Designing a nanobody against an archaeal BrnT family toxin

The target is a BrnT family toxin from Archaea: MPDWKNIKLLYGDNTLDHIARHRVSLSEVHNVFDGFFIPYRINVNGALRYFVLGESYGRVLVVILEPSGTNEMLLITAFDAPDSKKKLYRGKLKSE

The starting nanobody, numbered sequentially like the target, is: QVQLQESGGGLVQAGGSLRLSCAASGNVAGINGMGWYRQAPGKERELVASIISDGSTNYADSVKGRFTISRDNAKNTVYLQMNSLKPEDTAVYYCAAAEGVYPRRRVYTESQYDYWGQGTQVTVSS

A model of the two together, with the target as the first chain:
């Protein structure tokens, strides 16, 4: 289990260009990890990845990560959460 | 979904020890907070001990110095070592787990725990 409080994001310029096509900035990705977020483990073509639900100032985002070292996470992509995932995220957040 | 399985409860004489275990299974990547609650007959459920993934712990005043919570993140298992048991410790002990990460929290409220075990009886005789 990752130490989610101390993760280090890794990314290249191609990844930043990719998330910009979803109108997502790197700062919005960082905001996800500064607030309440919910990581799920997923398998993509045999590789472990994390599907992370979080938000940036009310914008609910999905962030996809691949582990690449001790608490190091490669940023794969980020995009607006689908409506069902927004409802899931907001439902859990209200228990605050 | 996450499932919690408790073990280690039972009958013990006052002054004795028990070790409770709680194994989490399923999609546990999002579990950050885990802990033990207890409920004695006629009383409200109360926190006993909690632990988060960075190792930070919290204890009820009534168990400090006698109980130790620990966590094996690789096994997704939390333990409660209960020493110097008293009849007042008699209760059903519940394991609880909180889904989601609050980066700035060290202690979760009871309502923030999403998953609960079925409970294990601990009975401490005089």
């Amino acid at each position: 289990m990752p130490d989610w409080k101390n993760i280090k994001l890794l990314y290249g310029d191609n990844t930043l260009d990719h998330i910009a096509r979803h109108r997502v900035s790197l700062s919005e990705v960082h905001n996800v990890f500064d607030g309440f977020f919910i990581p799920y483990r997923i398998n993509v073509n045999g590789a472990l990845r994390y599907f992370v639900l979080g938000e940036s100032y009310g914008r609910v985002l999905v962030v996809i990560l691949e582990p690449s070292g001790t608490n190091e996470m490669l940023l794969i992509t980020a995009f607006d959460a689908p409506d069902s995932k927004k409802k899931l995220y907001r439902g859990k957040l209200k228990s605050e | 979904q996450v499932q919690l399985q408790e073990s280690g409860g039972g009958l013990v004489q006052a002054g004795g020890s028990l070790r409770l275990s709680c194994a989490a299974s399923g999609n546990v990547a999002g579990i950050n907070g885990m802990g033990w609650y207890r409920q004695a007959p006629g009383k409200e459920r109360e926190l006993v001990a909690s632990i988060i993934s960075d190792g930070s712990t919290n204890y009820a005043d009534s168990v400090k110095g006698r109980f130790t919570i620990s966590r094996d993140n690789a096994k997704n298992t939390v333990y409660l070592q209960m020493n110097s048991l008293k009849p007042e410790d008699t209760a059903v002990y519940y394991c609880a787990a909180a889904e989601g990460v609050y980066p700035r929290r060290r202690v979760y409220t009871e309502s923030q725990y999403d998953y609960w075990g079925q409970g294990t009886q601990v009975t401490v005789s005089s």

All structures and binding effects here are model predictions, and experiments could show something different.

What happens when the nanobody takes Gly100Thr and Arg104Glu in its CDR3 loop? Gly100 only grazes the target's Phe36, Phe37 and Ile38, and Arg104 grazes its Asp34. The candidate scores far below the starting design, which remains the template for further substitutions. No reliable binding pose emerges. Threonine may crowd a tight spot, or glutamate may repel Asp34, but the pair cannot be separated.

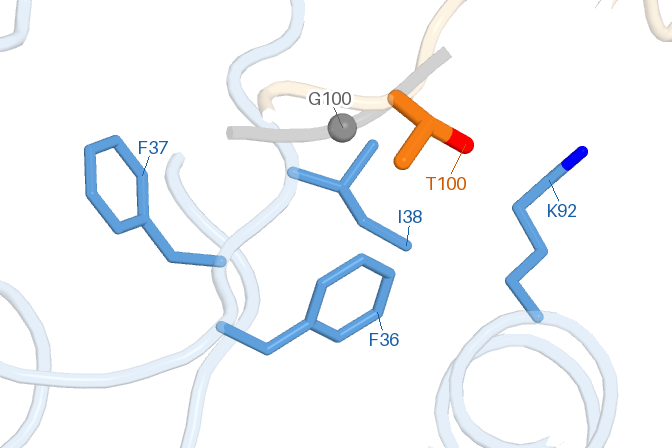
Gly100Thr beside the target's Phe36, Phe37 and Ile38, with the old residue in gray, the new one in orange and target residues in blue. Dashes in these pictures mark polar contacts in a single prediction; the text counts only contacts that most of the models share.

How about Val101Gly with Thr109Asn, both in CDR3? Val101 rests against the target's Trp4, Phe37 and Pro39 and shares a backbone hydrogen bond with Phe37, while Thr109 has no lasting contact. Predicted binding is much weaker, and the complex cannot be placed with confidence. Stripping the side chain from a hydrophobic contact is the likelier cause, though two things change at once.

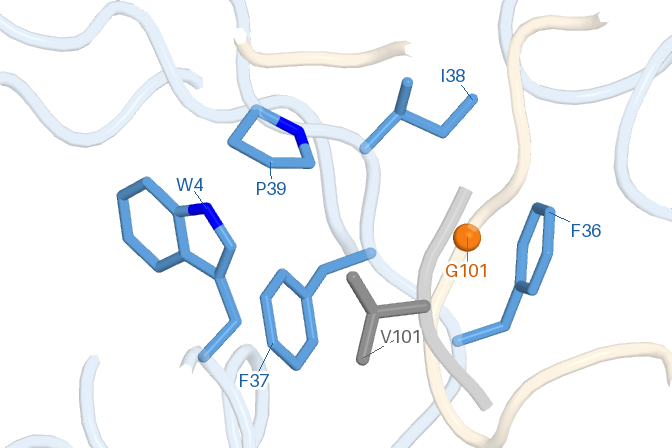
Val101Gly with the target's Trp4, Phe37 and Pro39.

What do Val28Thr in CDR1 and Glu99Tyr in CDR3 do? Val28 brushes the target's Met1, while Glu99 lies against Ile38 and forms a salt bridge with Lys92. The candidate scores about level with the template and is not kept. Thr28 still brushes Met1. Tyr99 gives up the salt bridge but touches Ile38 and Tyr40 and hydrogen bonds to the backbone of Pro39, so the gains may offset the loss.

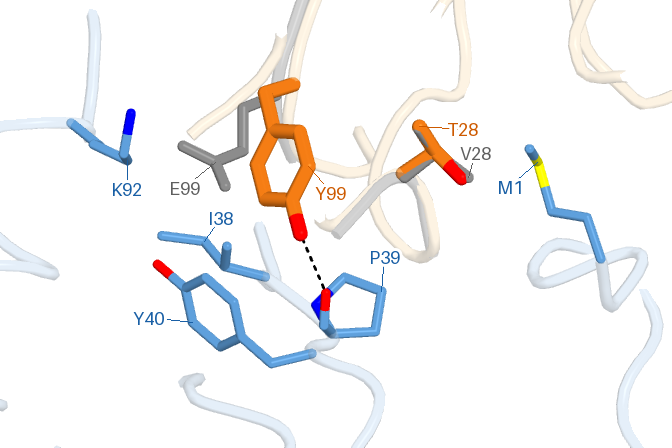
Glu99Tyr and Val28Thr with the target's Met1, Ile38, Pro39, Tyr40 and Lys92.

Where do Ala29Val in CDR1 and Asp114Glu in CDR3 lead? Ala29 sits against the target's Tyr40, Arg41 and Tyr50, and its backbone hydrogen bonds to Trp4. Asp114 hardly reaches Lys92. Predicted binding is stronger, and this candidate becomes the template. Val29 keeps alanine's contacts and adds packing against Trp4, while the longer Glu114 makes a salt bridge with Lys92. The nanobody's Asp54 also settles against the target's Lys5. Both substitutions plausibly help by closing small gaps.

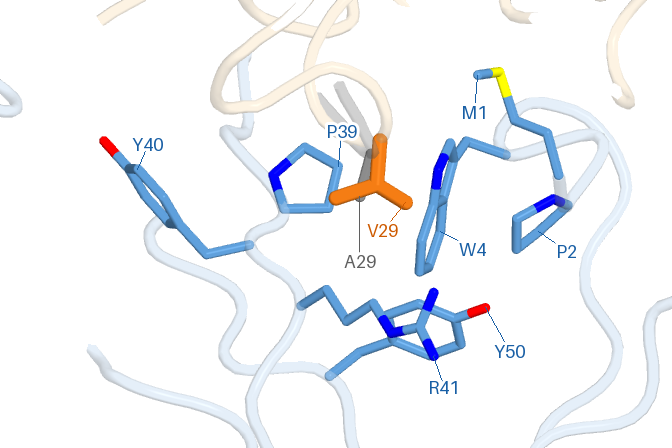
Ala29Val among the target's Trp4, Tyr40, Arg41 and Tyr50.

Does Ser111Thr in CDR3 make a difference? Ser111 is in faint contact with the target's Ser95. Predicted binding is essentially unchanged, so the template stays. Thr111 skims Ser95 and Glu96, and its extra methyl group seems to find little to hold.

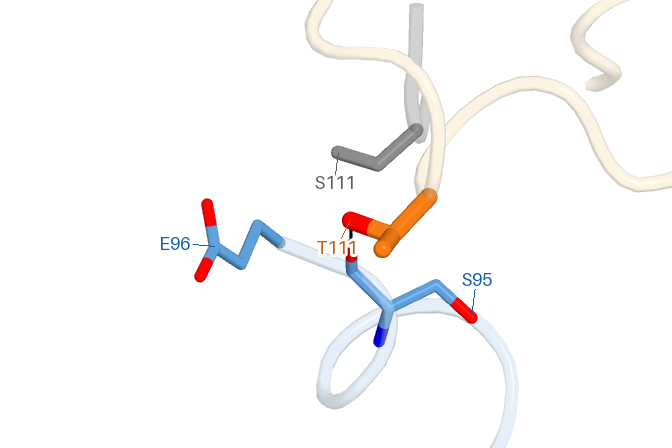
Ser111Thr near the target's Ser95 and Glu96.

What follows from Tyr102Gln and Pro103Leu in CDR3? Tyr102 leans on the target's Phe36 and Glu96, and Pro103 fits against Asp34, Gly35 and Phe37. The candidate scores far below the template. Gln102 retains only Phe36, and Leu103 keeps Phe37 but trades its other partners for Trp4 and Lys5. The nanobody's Arg105 loses its backbone hydrogen bond to Lys5. Removing an aromatic ring and a rigid proline together probably disturbs the loop's fit.

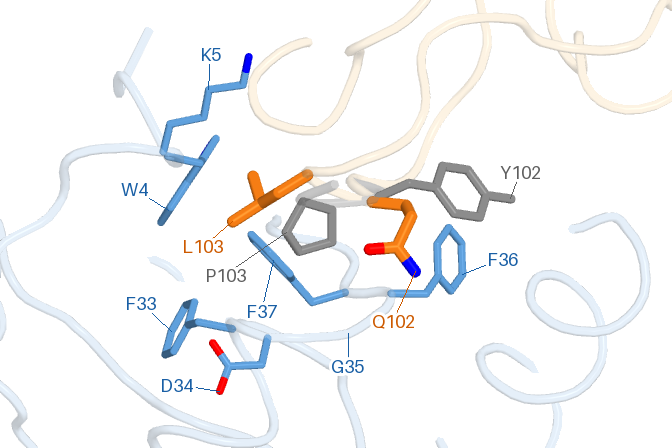
Pro103Leu and Tyr102Gln with the target's Trp4, Lys5 and Asp34 through Phe37.

How does Val101Ile fare, given valine's contacts with the target's Trp4, Phe37 and Pro39? It scores about the same as the template and is set aside. Isoleucine keeps all three partners and the backbone hydrogen bond, suggesting that either branched hydrophobic side chain suits this patch.

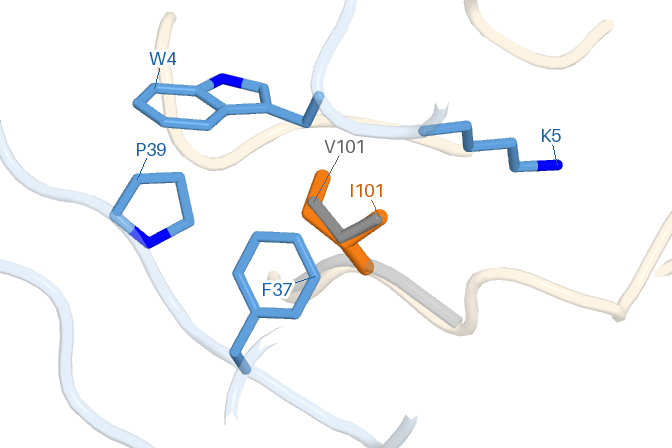
Val101Ile against the target's Trp4, Phe37 and Pro39.

What about Ile31Val in CDR1 with Pro103Asn? Ile31 has no persistent target contact, whereas Pro103 nestles against Asp34, Gly35 and Phe37. Predicted binding is weaker. Val31 just reaches the target's Met1, and Asn103 only skims Lys5, Phe33, Asp34 and Gly35. The nanobody's Glu99 also comes away from Ile38. Losing proline's close fit is a reasonable explanation, though Ile31Val may contribute.

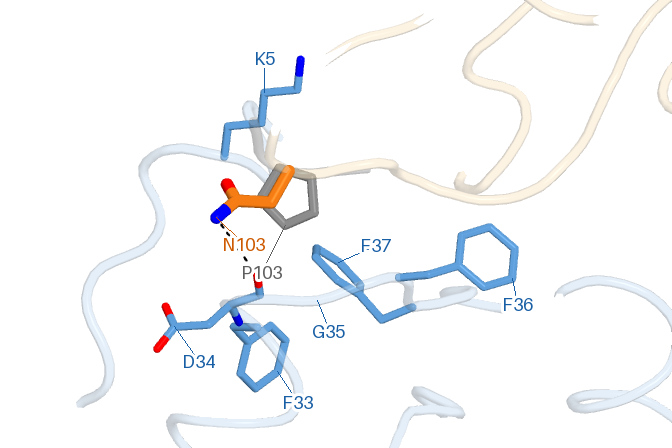
Pro103Asn beside the target's Lys5 and Phe33 through Phe37.

What is the effect of Val29Ala together with Gln112Asp in CDR3? Val29 touches the target's Trp4, Tyr40, Arg41 and Tyr50, and Gln112 lightly meets Glu96. This candidate scores below the template. Ala29 keeps the backbone hydrogen bond to Trp4 but no longer packs against it, and Asp112 makes no stable contact. The nanobody's Tyr115 loses a hydrogen bond to Lys92. Either reduced packing or a negative charge near Glu96 could be responsible.

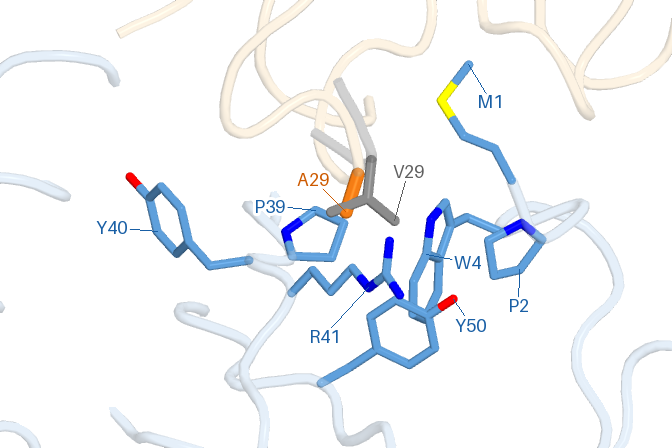
Val29Ala with the target's Trp4, Tyr40, Arg41 and Tyr50.

What comes of Glu99Pro with Val101Phe? Glu99 engages the target's Ile38 and Lys92, and Val101 occupies the patch formed by Trp4, Phe37 and Pro39. Predicted binding is weaker, and the nanobody moves to a different pose. Pro99 barely meets Lys8, while Phe101 forms a backbone hydrogen bond with Leu9 and lies against the target's Leu9, Tyr11, Leu26, Val29 and His30. The ring may be too bulky for the original patch, or proline may reshape the loop.

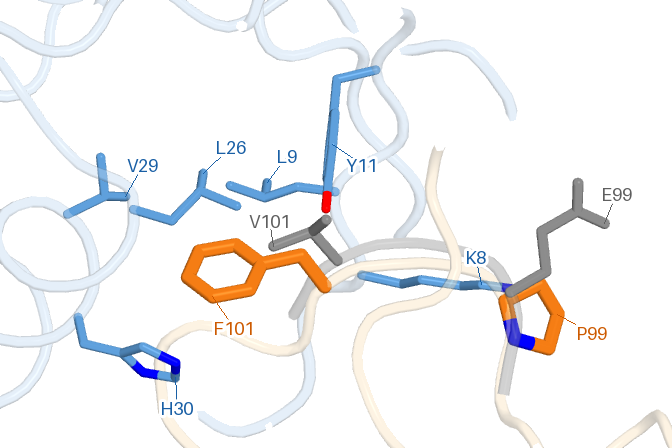
Val101Phe and Glu99Pro near the target's Lys8, Leu9, Tyr11, Leu26, Val29 and His30, with the template laid onto the candidate's pose.

And if Val29Ala is paired with Gln112Asn? The template's Val29 again sits among the target's Trp4, Tyr40, Arg41 and Tyr50, with Gln112 at the edge of Glu96. The result scores below the template. Ala29 loses packing with Trp4 and Tyr40, and Asn112 has no lasting partner. Since asparagine is neutral, repulsion cannot explain both this result and the Gln112Asp one. The smaller residue at 29 is a common suspect, though both candidates also shorten residue 112.

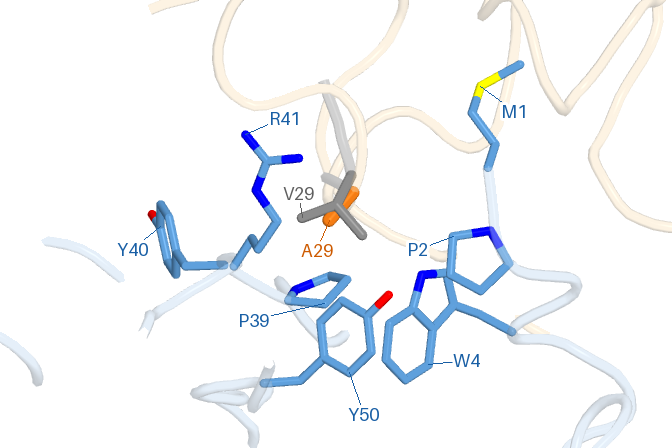
Val29Ala facing the target's Trp4, Tyr40, Arg41 and Tyr50.

How does Val29Ala combine with Tyr102Arg? Here Val29, with the same target partners, changes alongside the tyrosine that contacts Phe36 and Glu96. Predicted binding is far weaker. Ala29 stops packing against Trp4 and Arg41, and the nanobody's Tyr115 loses its bond to Lys92. Arg102 keeps both of tyrosine's partners and even forms a salt bridge with Glu96. That charge pair apparently cannot make up for the combined loss of the valine and the aromatic ring.

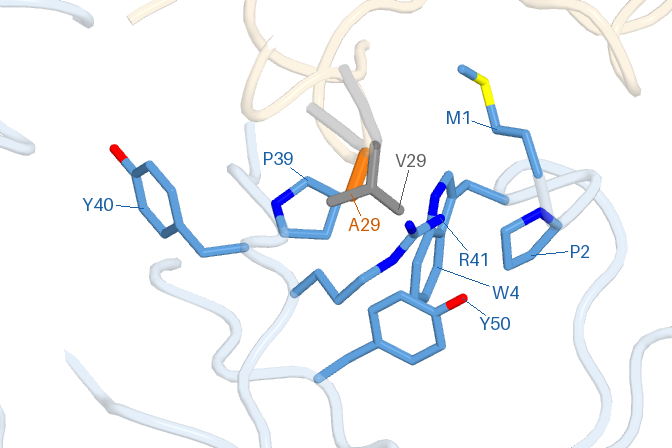
Val29Ala next to the target's Trp4, Tyr40, Arg41 and Tyr50.

What do Gly30Ala in CDR1 and Pro103Gly bring? Gly30 lightly touches the target's Pro39, and Pro103 sits on Asp34, Gly35 and Phe37. The candidate scores far below the template and has no dependable pose. Glycine at 103 would remove packing and loosen the loop, while a methyl group at 30 might crowd Pro39. Either could matter.

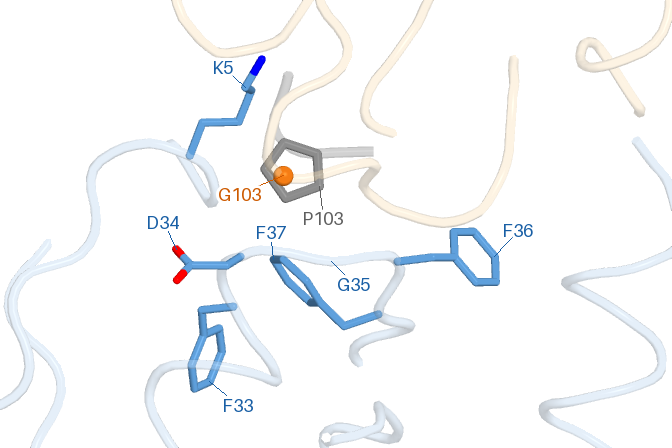
Pro103Gly alongside the target's Asp34, Gly35 and Phe37.

What does Asn32Asp do, at a CDR1 position with no consistent target contact? Predicted binding is stronger, and the template now carries this substitution. Asp32 forms a salt bridge with the target's Lys5, which the nanobody's Asp54 releases. In addition, Val101 gains contact with Lys5 and Glu114 hydrogen bonds to Ser95. Aspartate adds charge with almost no change in size, and it may hold the lysine in a more favorable position.

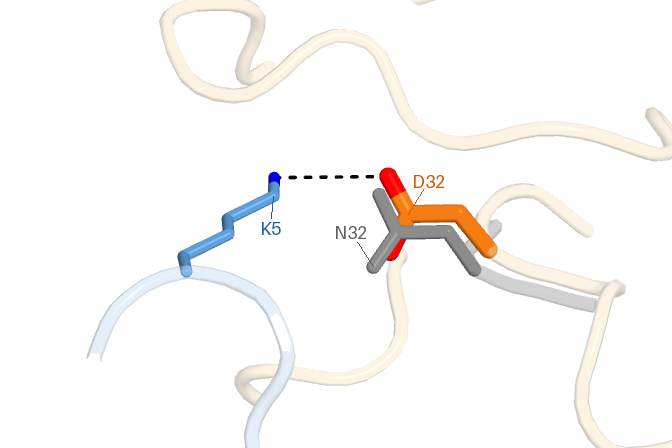
Asn32Asp and the target's Lys5.

What happens with Tyr102Asp alone, replacing the ring that meets the target's Phe36 and Glu96? Predicted binding is much weaker, with no trustworthy pose. This single substitution shows that the position matters. Aspartate probably offers too little surface to Phe36, and its charge may also repel Glu96.

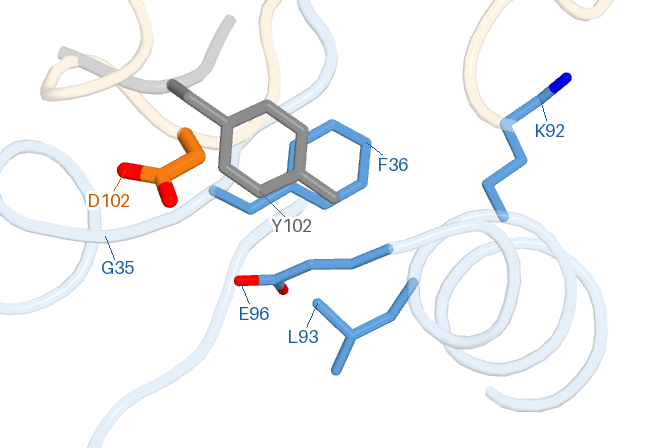
Tyr102Asp near the target's Phe36 and Glu96, with the candidate laid onto the template's pose.

How do Val28Pro and Glu114Phe turn out? Val28 grazes the target's Met1, while Glu114 has a salt bridge to Lys92 and a hydrogen bond to Ser95. The candidate scores far below the template. Pro28 has no regular contact, and Phe114 rests against Lys92 and Ser95 without either polar bond. The nanobody's Tyr115 also loses its bond to Lys92. This polar patch seems to prefer a carboxylate, although proline could be distorting CDR1 as well.

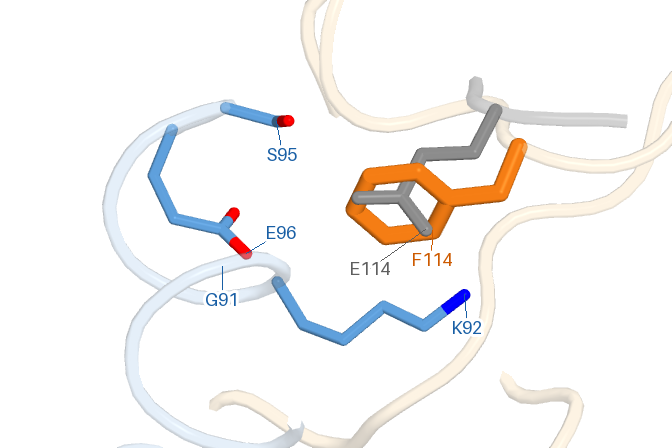
Glu114Phe with the target's Lys92 and Ser95.

What about Gly30Ser with Tyr102Lys? Gly30 is just within reach of the target's Pro39, and Tyr102 lies on Phe36 and Glu96. Predicted binding is weaker. Ser30 now presses against Pro39, while the nanobody's Val101 loses that contact. Lys102 leaves both of tyrosine's partners and merely brushes Lys5 and Gly35. The missing ring fits the other results at 102, but serine may share the blame.

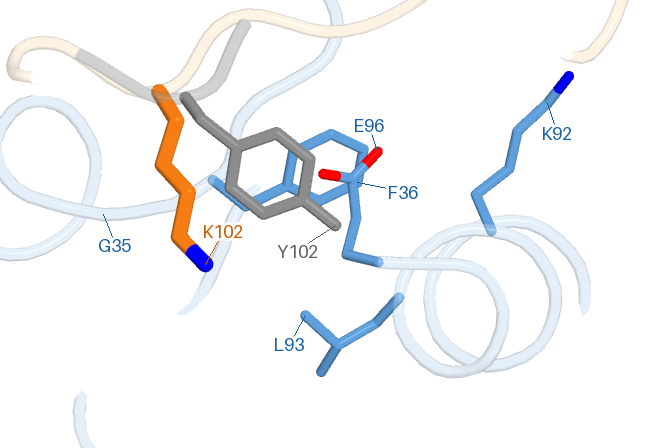
Tyr102Lys near the target's Gly35, Phe36 and Glu96.

What results from Ile52Leu in CDR2 and Thr109Ser? Ile52 has only a glancing contact with the target's Lys5, and Thr109 has no steady partner. The candidate scores above the template and replaces it. Leu52 still only grazes Lys5, and Ser109 barely reaches Glu96. Elsewhere in the nanobody, Ser53 gains contact with Met1 and Asp54 recovers its salt bridge to Lys5, while Tyr102 leaves Glu96 and Glu114 loses its bond to Ser95. The substituted residues' own contacts do not explain the gain, which may come from small loop adjustments.

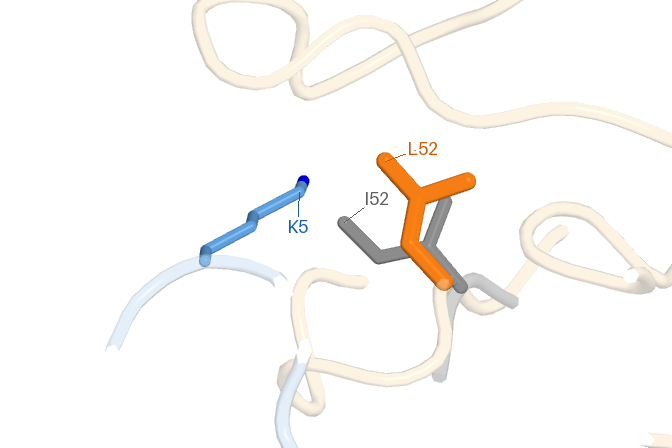
Ile52Leu near the target's Lys5.

What does Val101Ala do, where valine now touches the target's Trp4, Lys5, Phe37 and Pro39? Predicted binding is far weaker. Ala101 preserves the backbone hydrogen bond and packing with Phe37 but loses the other partners, and the nanobody's Ser53 leaves Met1. The backbone bond appears insufficient without a side chain that fills the patch.

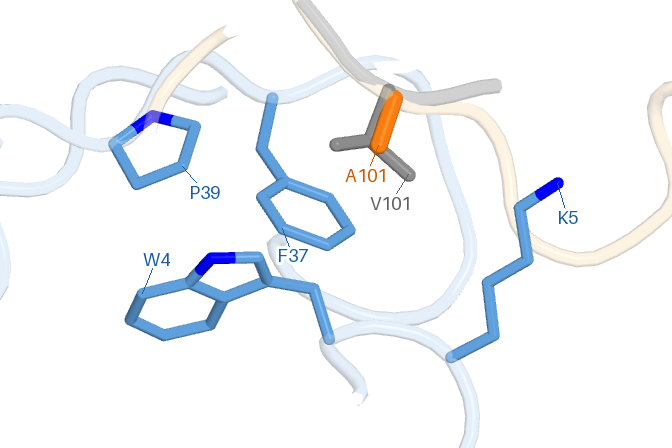
Val101Ala with the target's Trp4, Lys5, Phe37 and Pro39.

The best design carries Ala29Val, Asn32Asp, Ile52Leu, Thr109Ser and Asp114Glu. It scores far above the start and has a confidently predicted interface. Its sequence is: QVQLQESGGGLVQAGGSLRLSCAASGNVVGIDGMGWYRQAPGKERELVASILSDGSTNYADSVKGRFTISRDNAKNTVYLQMNSLKPEDTAVYYCAAAEGVYPRRRVYSESQYEYWGQGTQVTVSS

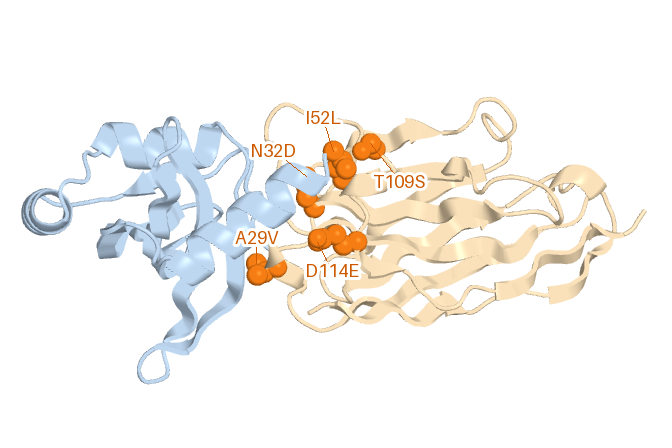
The final complex, with the target in pale blue, the nanobody in pale orange and side chains that differ from the start as orange spheres.

Against this target, the predictions favor a snug hydrophobic center supplied by CDR3. Nanobody position 101 wants valine or isoleucine against the target's Trp4, Phe37 and Pro39, with a backbone hydrogen bond to Phe37. Position 102 does best with tyrosine on Phe36, and 103 with proline against Asp34, Gly35 and Phe37. In CDR1, valine at 29 appears to fill the space among Trp4, Tyr40, Arg41 and Tyr50 better than alanine, though it is never changed alone.

Around that center, the predictions favor complementary charges: the nanobody's Asp32 and Asp54 for the target's Lys5, Glu99 and Glu114 for Lys92, and Arg105 for Glu96. Of these, only Asp32 is isolated as a gain, and position 99 seems to accept tyrosine too. The clearest things to avoid are shrinking residue 101 and putting aspartate at 102. Paired substitutions also argue against other polar replacements for Tyr102, removing Pro103, enlarging the glycines at 30 and 100, and placing phenylalanine at 101 or 114.